The target is a nuclear transport factor 2 family protein from Polyangium. Its binding site combines a proline-rich loop with neighbouring, largely nonpolar helical surfaces.

Target sequence: MKEAEARQIIEAYFHAAMKEPDIRVFTAFFAPDGVLEDPVGTPPLRGREAIASFLEAGKSKLGPSEIVVREIITCGSESAVRWSGDLLTKRGERLNIEGIGVFTFDEQNKLRHVREFYDVAKLLAIFS

Starting sequence of the 63-residue minibinder: MLKELYERLQKIPDKSSPEYREAFIEFGKEIFENGKKEAEEFIDPDDKNFVEAALLYYILYVA

Predicted starting complex, target first:
């Protein structure tokens, strides 16, 4: 997979996660048996239904928010991404956060595995 | 109590299983209700996010 293709898909993925009201737009980025670890250290979410439930729970606590790809390094079907988030809670609290995601694609350019790394304590502060 | 829950989690091989998820929620709930001070006595310092992740998961997914 070319880096430009991976970047385009990953940017659309983050946009869908933050902006798209239809959760199926987001979960369609995953293969049917795709796995999300968000963050790494929590139980892996396997399959589109588990991933949808997780995102809906998180989105229920957020107002207008954005995640931006800052750097990407692509090797074969895998991409390591440094991103930054400008998150707003529904209570009006604002957080700037950075993280690293590792994105593994299948042969149809669907996500087989996504692993997200970020400072969990920082995120906890706005949801407490 | 919190150490026993942590050891239970270590014994469950499939972290995608309902058994692991239930144990992880119980661990997060204990931290939510009683704080994380006890965890600092036995959690590997290099696993710095584990306690916070369990708490976040409980807050977002359960509470």
């Amino acid at each position: 997979m070319k880096e430009a293709e991976a970047r385009q898909i990953i940017e659309a993925y983050f946009h869908a996660a933050m902006k798209e009201p239809d959760i199926r737009v987001f979960t369609a980025f995953f293969a049917p048996d795709g796995v999300l670890e968000d963050p790494v250290g929590t139980p892996p979410l396997r399959g589109r239904e588990a991933i949808a439930s997780f995102l809906e729970a998180g989105k229920s606590k957020l107002g207008p928010s954005e995640i931006v790809v800052r750097e990407i390094i692509t090797c074969g079907s895998e991409s390591a991404v440094r991103w930054s988030g400008d998150l707003l809670t529904k209570r009006g609290e604002r957080l700037n956060i950075e993280g690293i995601g590792v994105f593994t694609f299948d042969e149809q350019n669907k996500l087989r595995h996504v692993r997200e790394f970020y400072d969990v304590a920082k995120l906890l502060a706005i949801f407490s | 109590m919190l150490k026993e829950l942590y050891e239970r989690l270590q014994k469950i091989p499939d972290k995608s299983s309902p058994e692991y998820r239930e144990a992880f929620i119980e661990f997060g709930k204990e931290i939510f209700e009683n704080g994380k001070k006890e965890a600092e006595e036995f959690i590997d310092p290099d696993d710095k996010n584990f306690v916070e992740a369990a708490l976040l998961y409980y807050i977002l997914y359960v509470a």

The target's loop spans Asp38 to Arg46, while its helices present one patch around Phe54 and another from Val120 to Phe127. The starting binder lays helix 4 across all three regions and also meets the loop through helix 2 and Ser16. All structures and changes in binding are computed, and none has been measured. Each variant is compared with the parent sequence, the best design up to that point.

Our model suggests that changing glutamate 52 to arginine has little effect on recognition of the target. Either side chain on helix 4 rests against the target's Val120, Ala121 and Leu124, so charge appears secondary here. New hydrogen bonds from the binder's Tyr20 and Asn49 to the target backbone bring no clear benefit, and glutamate stays.

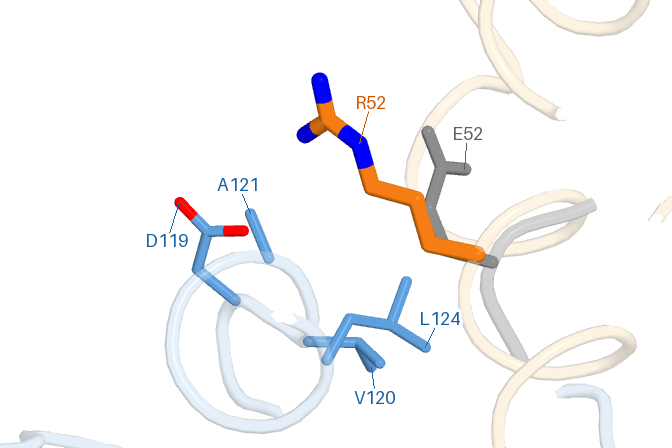
Glutamate 52 (gray) to arginine (orange), with target residues in blue, including Val120, Ala121 and Leu124. The close-ups each come from a single predicted structure, whose polar contacts are dashed; a bond that most other predictions lack is treated as absent in the text.

Substituting phenylalanine 50 to asparagine is expected to weaken the complex greatly. The helix 4 phenylalanine only grazes the target's Gly41, yet the variant cannot be placed reliably and is discarded. So small a contact does not explain the loss; the ring may instead support the binder's fold.

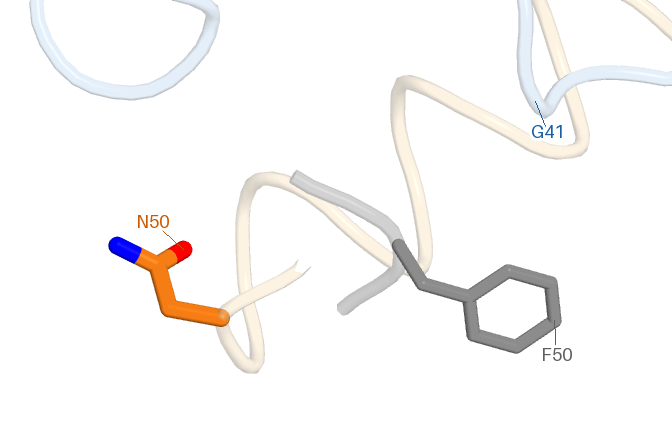
Phenylalanine 50 to asparagine, overlaid on the earlier design's pose beside target Gly41.

Together, tyrosine 20 to methionine, phenylalanine 50 to threonine, alanine 53 to glutamine and leucine 56 to asparagine are predicted to be unfavorable to binding. In the parent, Tyr20 lies against the target's Pro43, and Leu56 against its Val120, Leu123 and Leu124. The variant has no dependable binding geometry and is dropped. Lost nonpolar surface is a plausible cause, but no single substitution can be blamed.

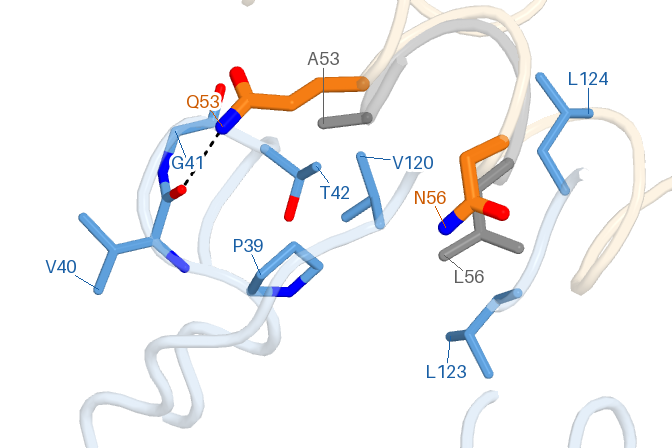
Leucine 56 to asparagine and alanine 53 to glutamine, with target Pro39 to Thr42, Val120, Leu123 and Leu124.

The variant changing asparagine 49 to aspartate roughly matches the parent sequence in predicted binding and is not kept. This helix 4 position loses its contact with the target's Val120 and its hydrogen bond to the Tyr118 backbone. New backbone hydrogen bonds from binder Ile59 and Leu60 to target Lys61 may compensate.

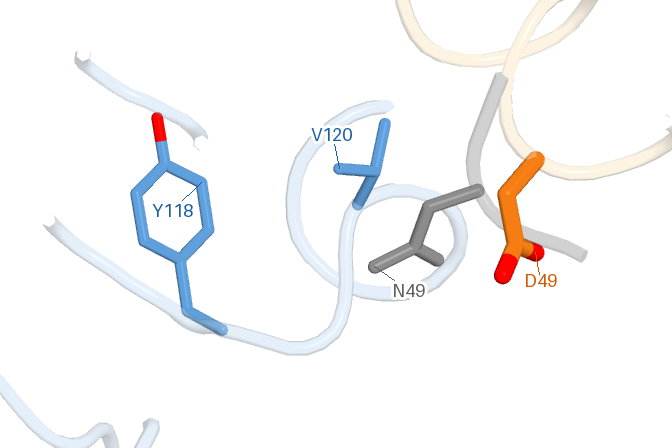
Asparagine 49 to aspartate, with target Tyr118 and Val120.

Changing tyrosine 57 to tryptophan is expected to improve binding greatly. On helix 4, tyrosine contacts the target's Thr42 and Pro43, whereas tryptophan also reaches Leu45 and Phe54. The larger indole seems to bridge the loop and the adjacent helix. Binder Leu56 and Leu60 gain contacts with target Phe127 and Gly58, respectively, and this variant becomes the parent sequence.

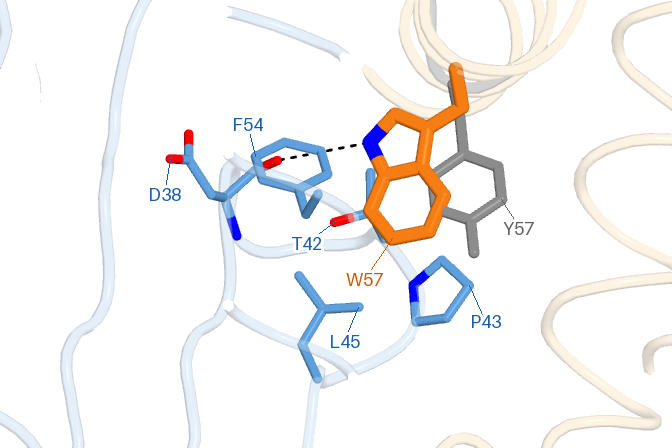
Tyrosine 57 to tryptophan, with target Thr42, Pro43, Leu45 and Phe54.

Our model suggests that glutamate 52 to threonine hinders recognition. Threonine still meets the target's Val120, Ala121 and Leu124, but binder Asn49 and Leu60 lose their respective contacts with target Val120 and Gly58. The branched side chain may alter how helix 4 sits, and the variant is set aside.

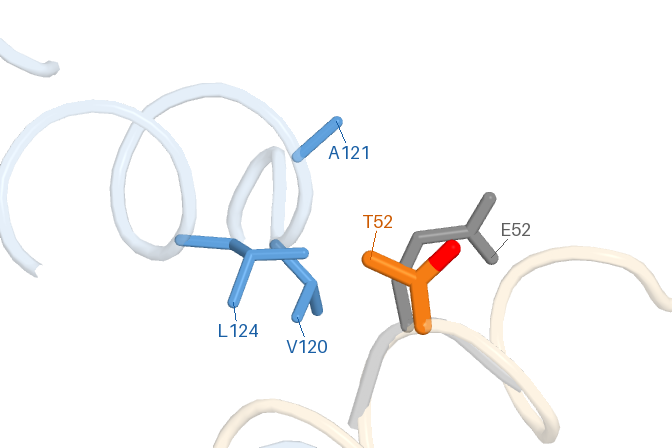
Glutamate 52 to threonine, with target Val120, Ala121 and Leu124.

Leucine 55 to phenylalanine is expected to weaken the complex. Both helix 4 side chains lean on the target's Leu124, so the contacts leave the decline unexplained. The ring adds bulk without finding another partner, and leucine is retained.

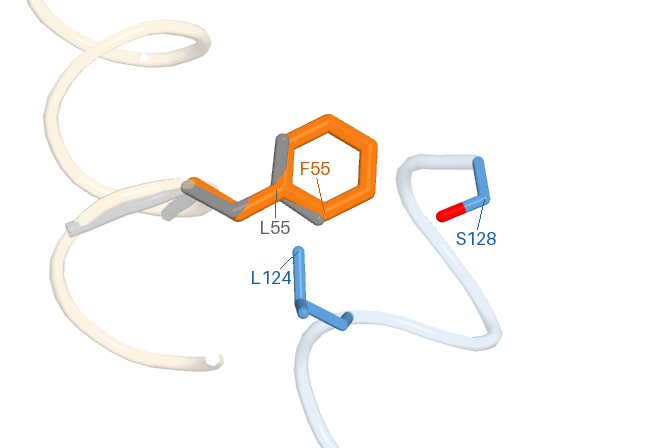
Leucine 55 to phenylalanine, with target Leu124 and Ser128.

Placed in the parent sequence, leucine 60 to phenylalanine seems inconsequential for predicted binding. Near the end of helix 4, leucine covers the target's Ala57 and Gly58, and phenylalanine extends to Phe54, Lys61 and Phe127 as well. A wider footprint is evidently not enough, and the substitution is not adopted.

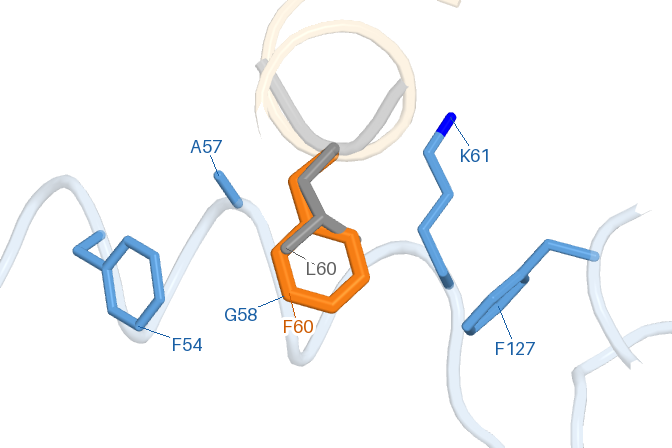
Leucine 60 to phenylalanine, with target Phe54, Ala57, Gly58, Lys61 and Phe127.

With phenylalanine 24 changed to valine, predicted binding falls far below that of the parent sequence. From helix 2, the ring spans the target's Thr42 and Pro43, while valine reaches only Pro43, and several helix 4 contacts rearrange. Covering this loop probably requires a large side chain, and phenylalanine stays.

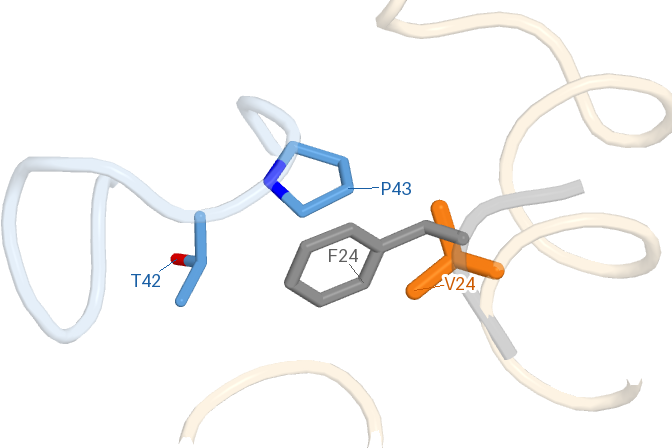
Phenylalanine 24 to valine, with target Thr42 and Pro43.

Tryptophan 57 to glutamine is expected to weaken binding. Glutamine merely brushes the target's Thr42, Pro43 and Phe54 and misses Leu45, while the binder's Ala63 loses a backbone hydrogen bond to target Lys61. A slender polar side chain appears unable to replace the broad indole, which is retained.

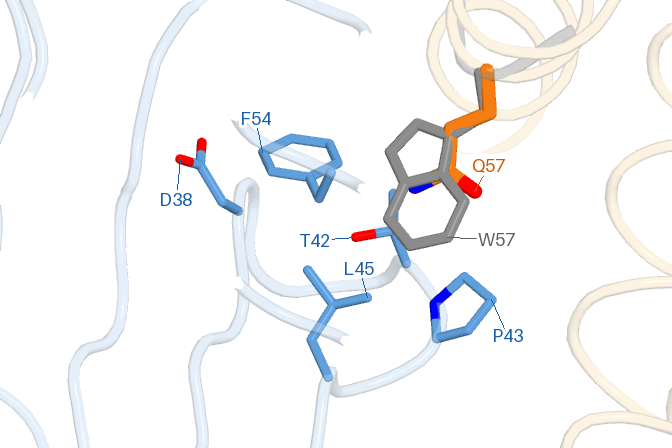
Tryptophan 57 to glutamine, with target Thr42, Pro43, Leu45 and Phe54.

Our model suggests that combining alanine 23 to leucine, glutamate 52 to threonine, alanine 53 to arginine and leucine 60 to isoleucine enhances recognition. Where Ala53 scarcely reaches the target, Arg53 extends from helix 4 along target Pro39, Gly41, Thr42 and Val120 and hydrogen bonds to the Val40 backbone. Ile60 exchanges target Gly58 for Phe54, Thr52 gives up target Ala121, and Leu23 makes no lasting contact. Arginine's length and hydrogen bond donors suit an exposed loop backbone, but its contribution is not isolated. All four are carried forward, including the threonine that fares worse alone.

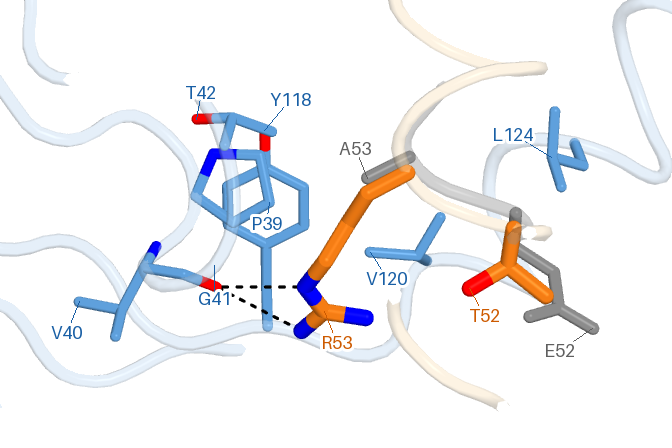
Alanine 53 to arginine and glutamate 52 to threonine, with target Pro39 to Thr42, Val120 and Leu124.

Glutamate 38 to alanine is expected to leave the complex essentially unchanged. Neither residue engages the target from this helix 3 position, so the charge appears dispensable. The parent sequence stands.

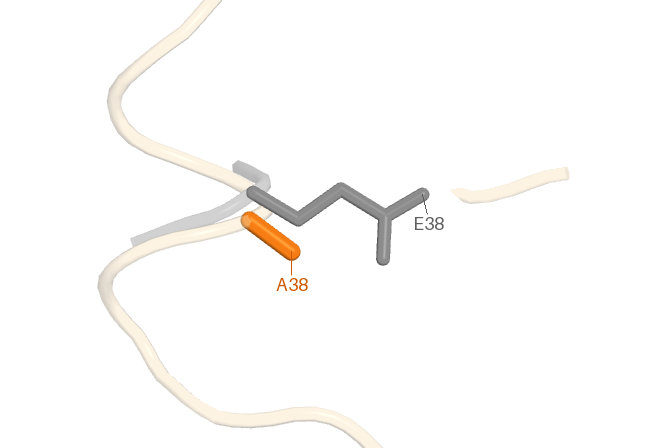
Glutamate 38 to alanine, with no target residue close enough to draw.

Introduced together, phenylalanine 24 to leucine, arginine 53 to leucine, tryptophan 57 to serine and tyrosine 61 to glutamate seem highly unfavorable to modelled binding. The original residues cover the target's loop and Phe54, with Arg53 and Trp57 hydrogen bonding to the target backbone at Val40 and Asp38, respectively. The variant yields no reliable complex and is rejected. Removing so much aromatic surface and hydrogen bonding probably undermines the interface, though the individual effects cannot be separated.

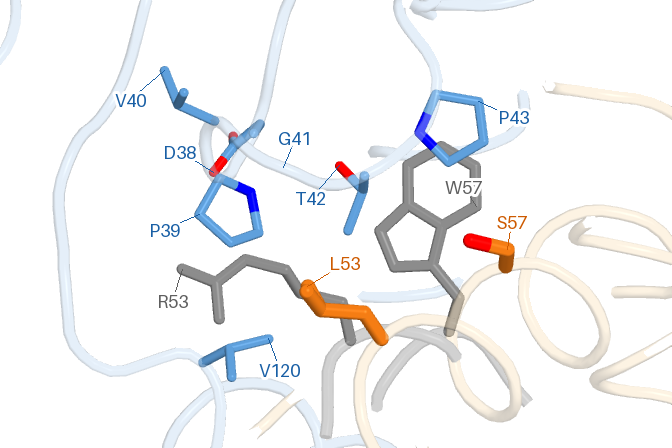
Arginine 53 to leucine and tryptophan 57 to serine, with target Asp38 to Pro43 and Val120.

The variant changing aspartate 44 to proline is about level with the parent sequence in predicted binding. Proline restricts the backbone, but this binder loop position has no persistent target contact before or after. Aspartate remains.

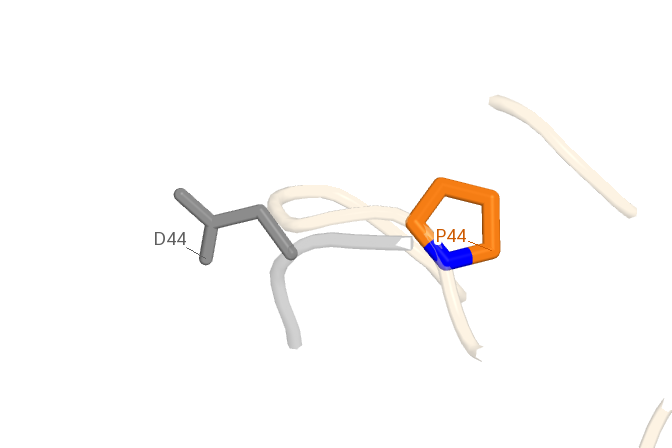
Aspartate 44 to proline, with no target residue near enough to show.

Asparagine 49 to glycine is expected to improve binding and is carried forward. In this parent Asn49 no longer holds a steady target contact, and glycine adds none. The binder's Arg53, however, moves its hydrogen bond from the target's Val40 backbone to that of Gly41 and leaves Val120. Glycine may act indirectly, letting helix 4 settle differently against the loop.

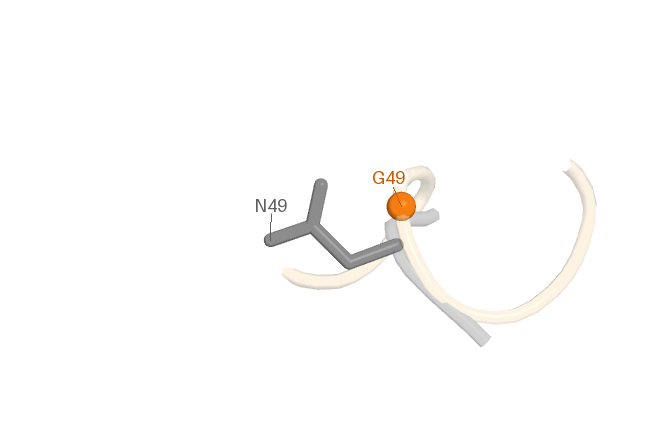
Asparagine 49 to glycine, with no target residue close enough to draw.

Our model suggests that valine 51 to proline enhances recognition, and the variant becomes the parent sequence. Neither residue engages the target, and binder Thr52 loses its contact with target Leu124, so the interface does not account for the gain. Proline is often accommodated in a helix's first turn and may help organize the start of helix 4.

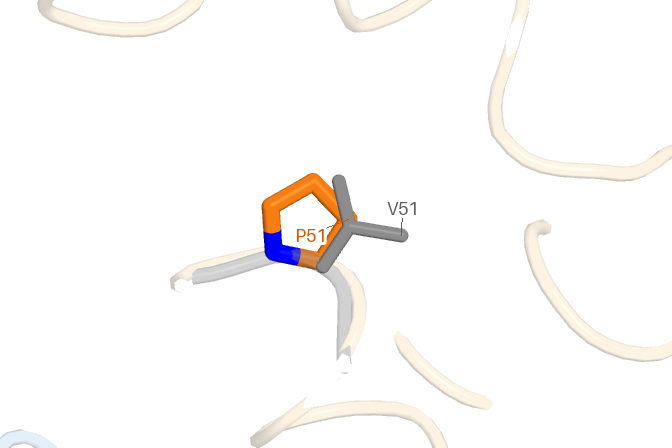
Valine 51 to proline, with no target residue near enough to show.

Serine 16 to threonine is expected to leave the complex about as stable as before. From a binder loop, serine touches the target's Pro44 and hydrogen bonds to Arg46. Threonine keeps Pro44 and trades that bond for packing against Arg46, apparently an even exchange, so serine stays.

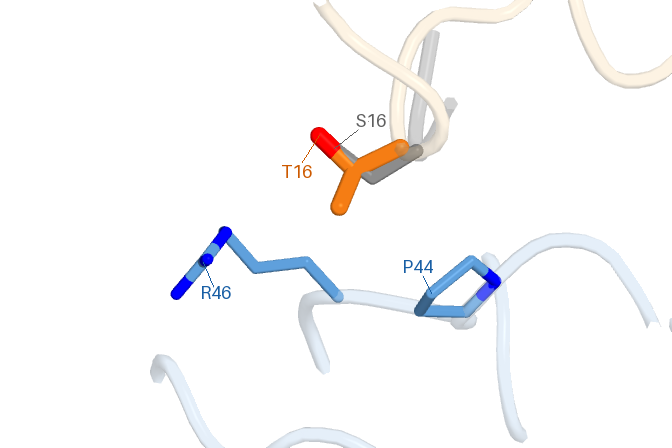
Serine 16 to threonine, with target Pro44 and Arg46.

Phenylalanine 42 to valine seems to matter little for predicted binding. This helix 3 position makes no sustained target contact with either side chain, and the parent sequence is retained.

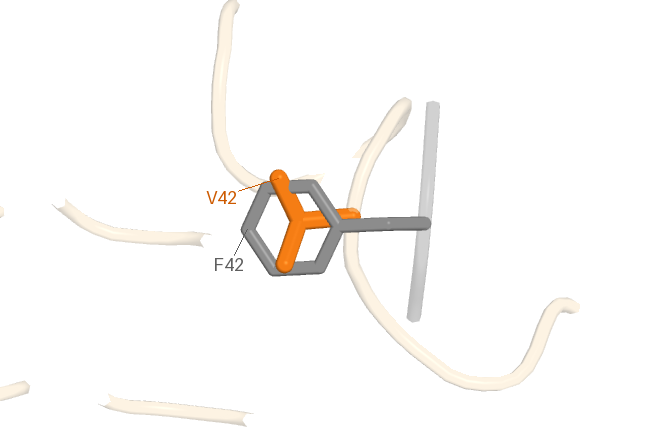
Phenylalanine 42 to valine, with no target residue close enough to draw.

The best design overall carries Leu23, Gly49, Pro51, Thr52, Arg53, Trp57 and Ile60. It is predicted to bind far better than the starting design, through a confidently modelled interface.

Final sequence: MLKELYERLQKIPDKSSPEYRELFIEFGKEIFENGKKEAEEFIDPDDKGFPTRALLWYIIYVA

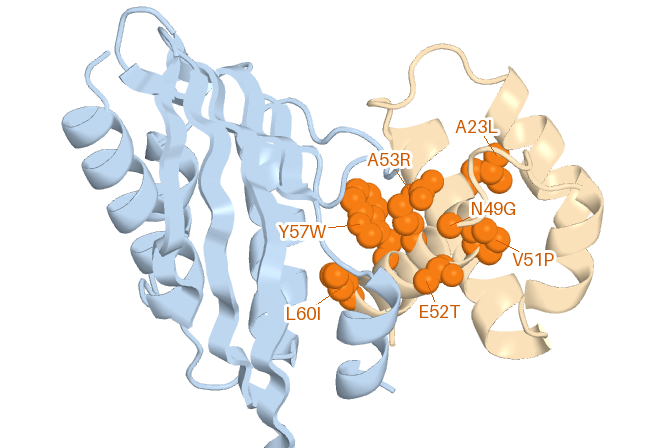
The final complex, with the target pale blue, the binder pale orange and side chains that differ from the start as orange spheres.

The predictions favor a binder that covers the target's Thr42 and Pro43 with aromatic side chains: Tyr20, Phe24 and especially Trp57, which also reaches target Leu45 and Phe54. In the preferred design, Arg53 hydrogen bonds to the backbone of the same loop, and position 16 meets its end with either serine or threonine. Binder Leu55, Leu56 and Ile59 supply aliphatic surface for the target's Val120 to Phe127 patch, while Ile60 and Tyr61 cover its Phe54 and Ala57. Gly49 and Pro51 are also favored, probably for their effects on the binder's backbone. The predictions argue against small or polar replacements for the rings at positions 24, 50 and 57 and against phenylalanine at position 55, and they offer no clear reward for a larger side chain at position 60.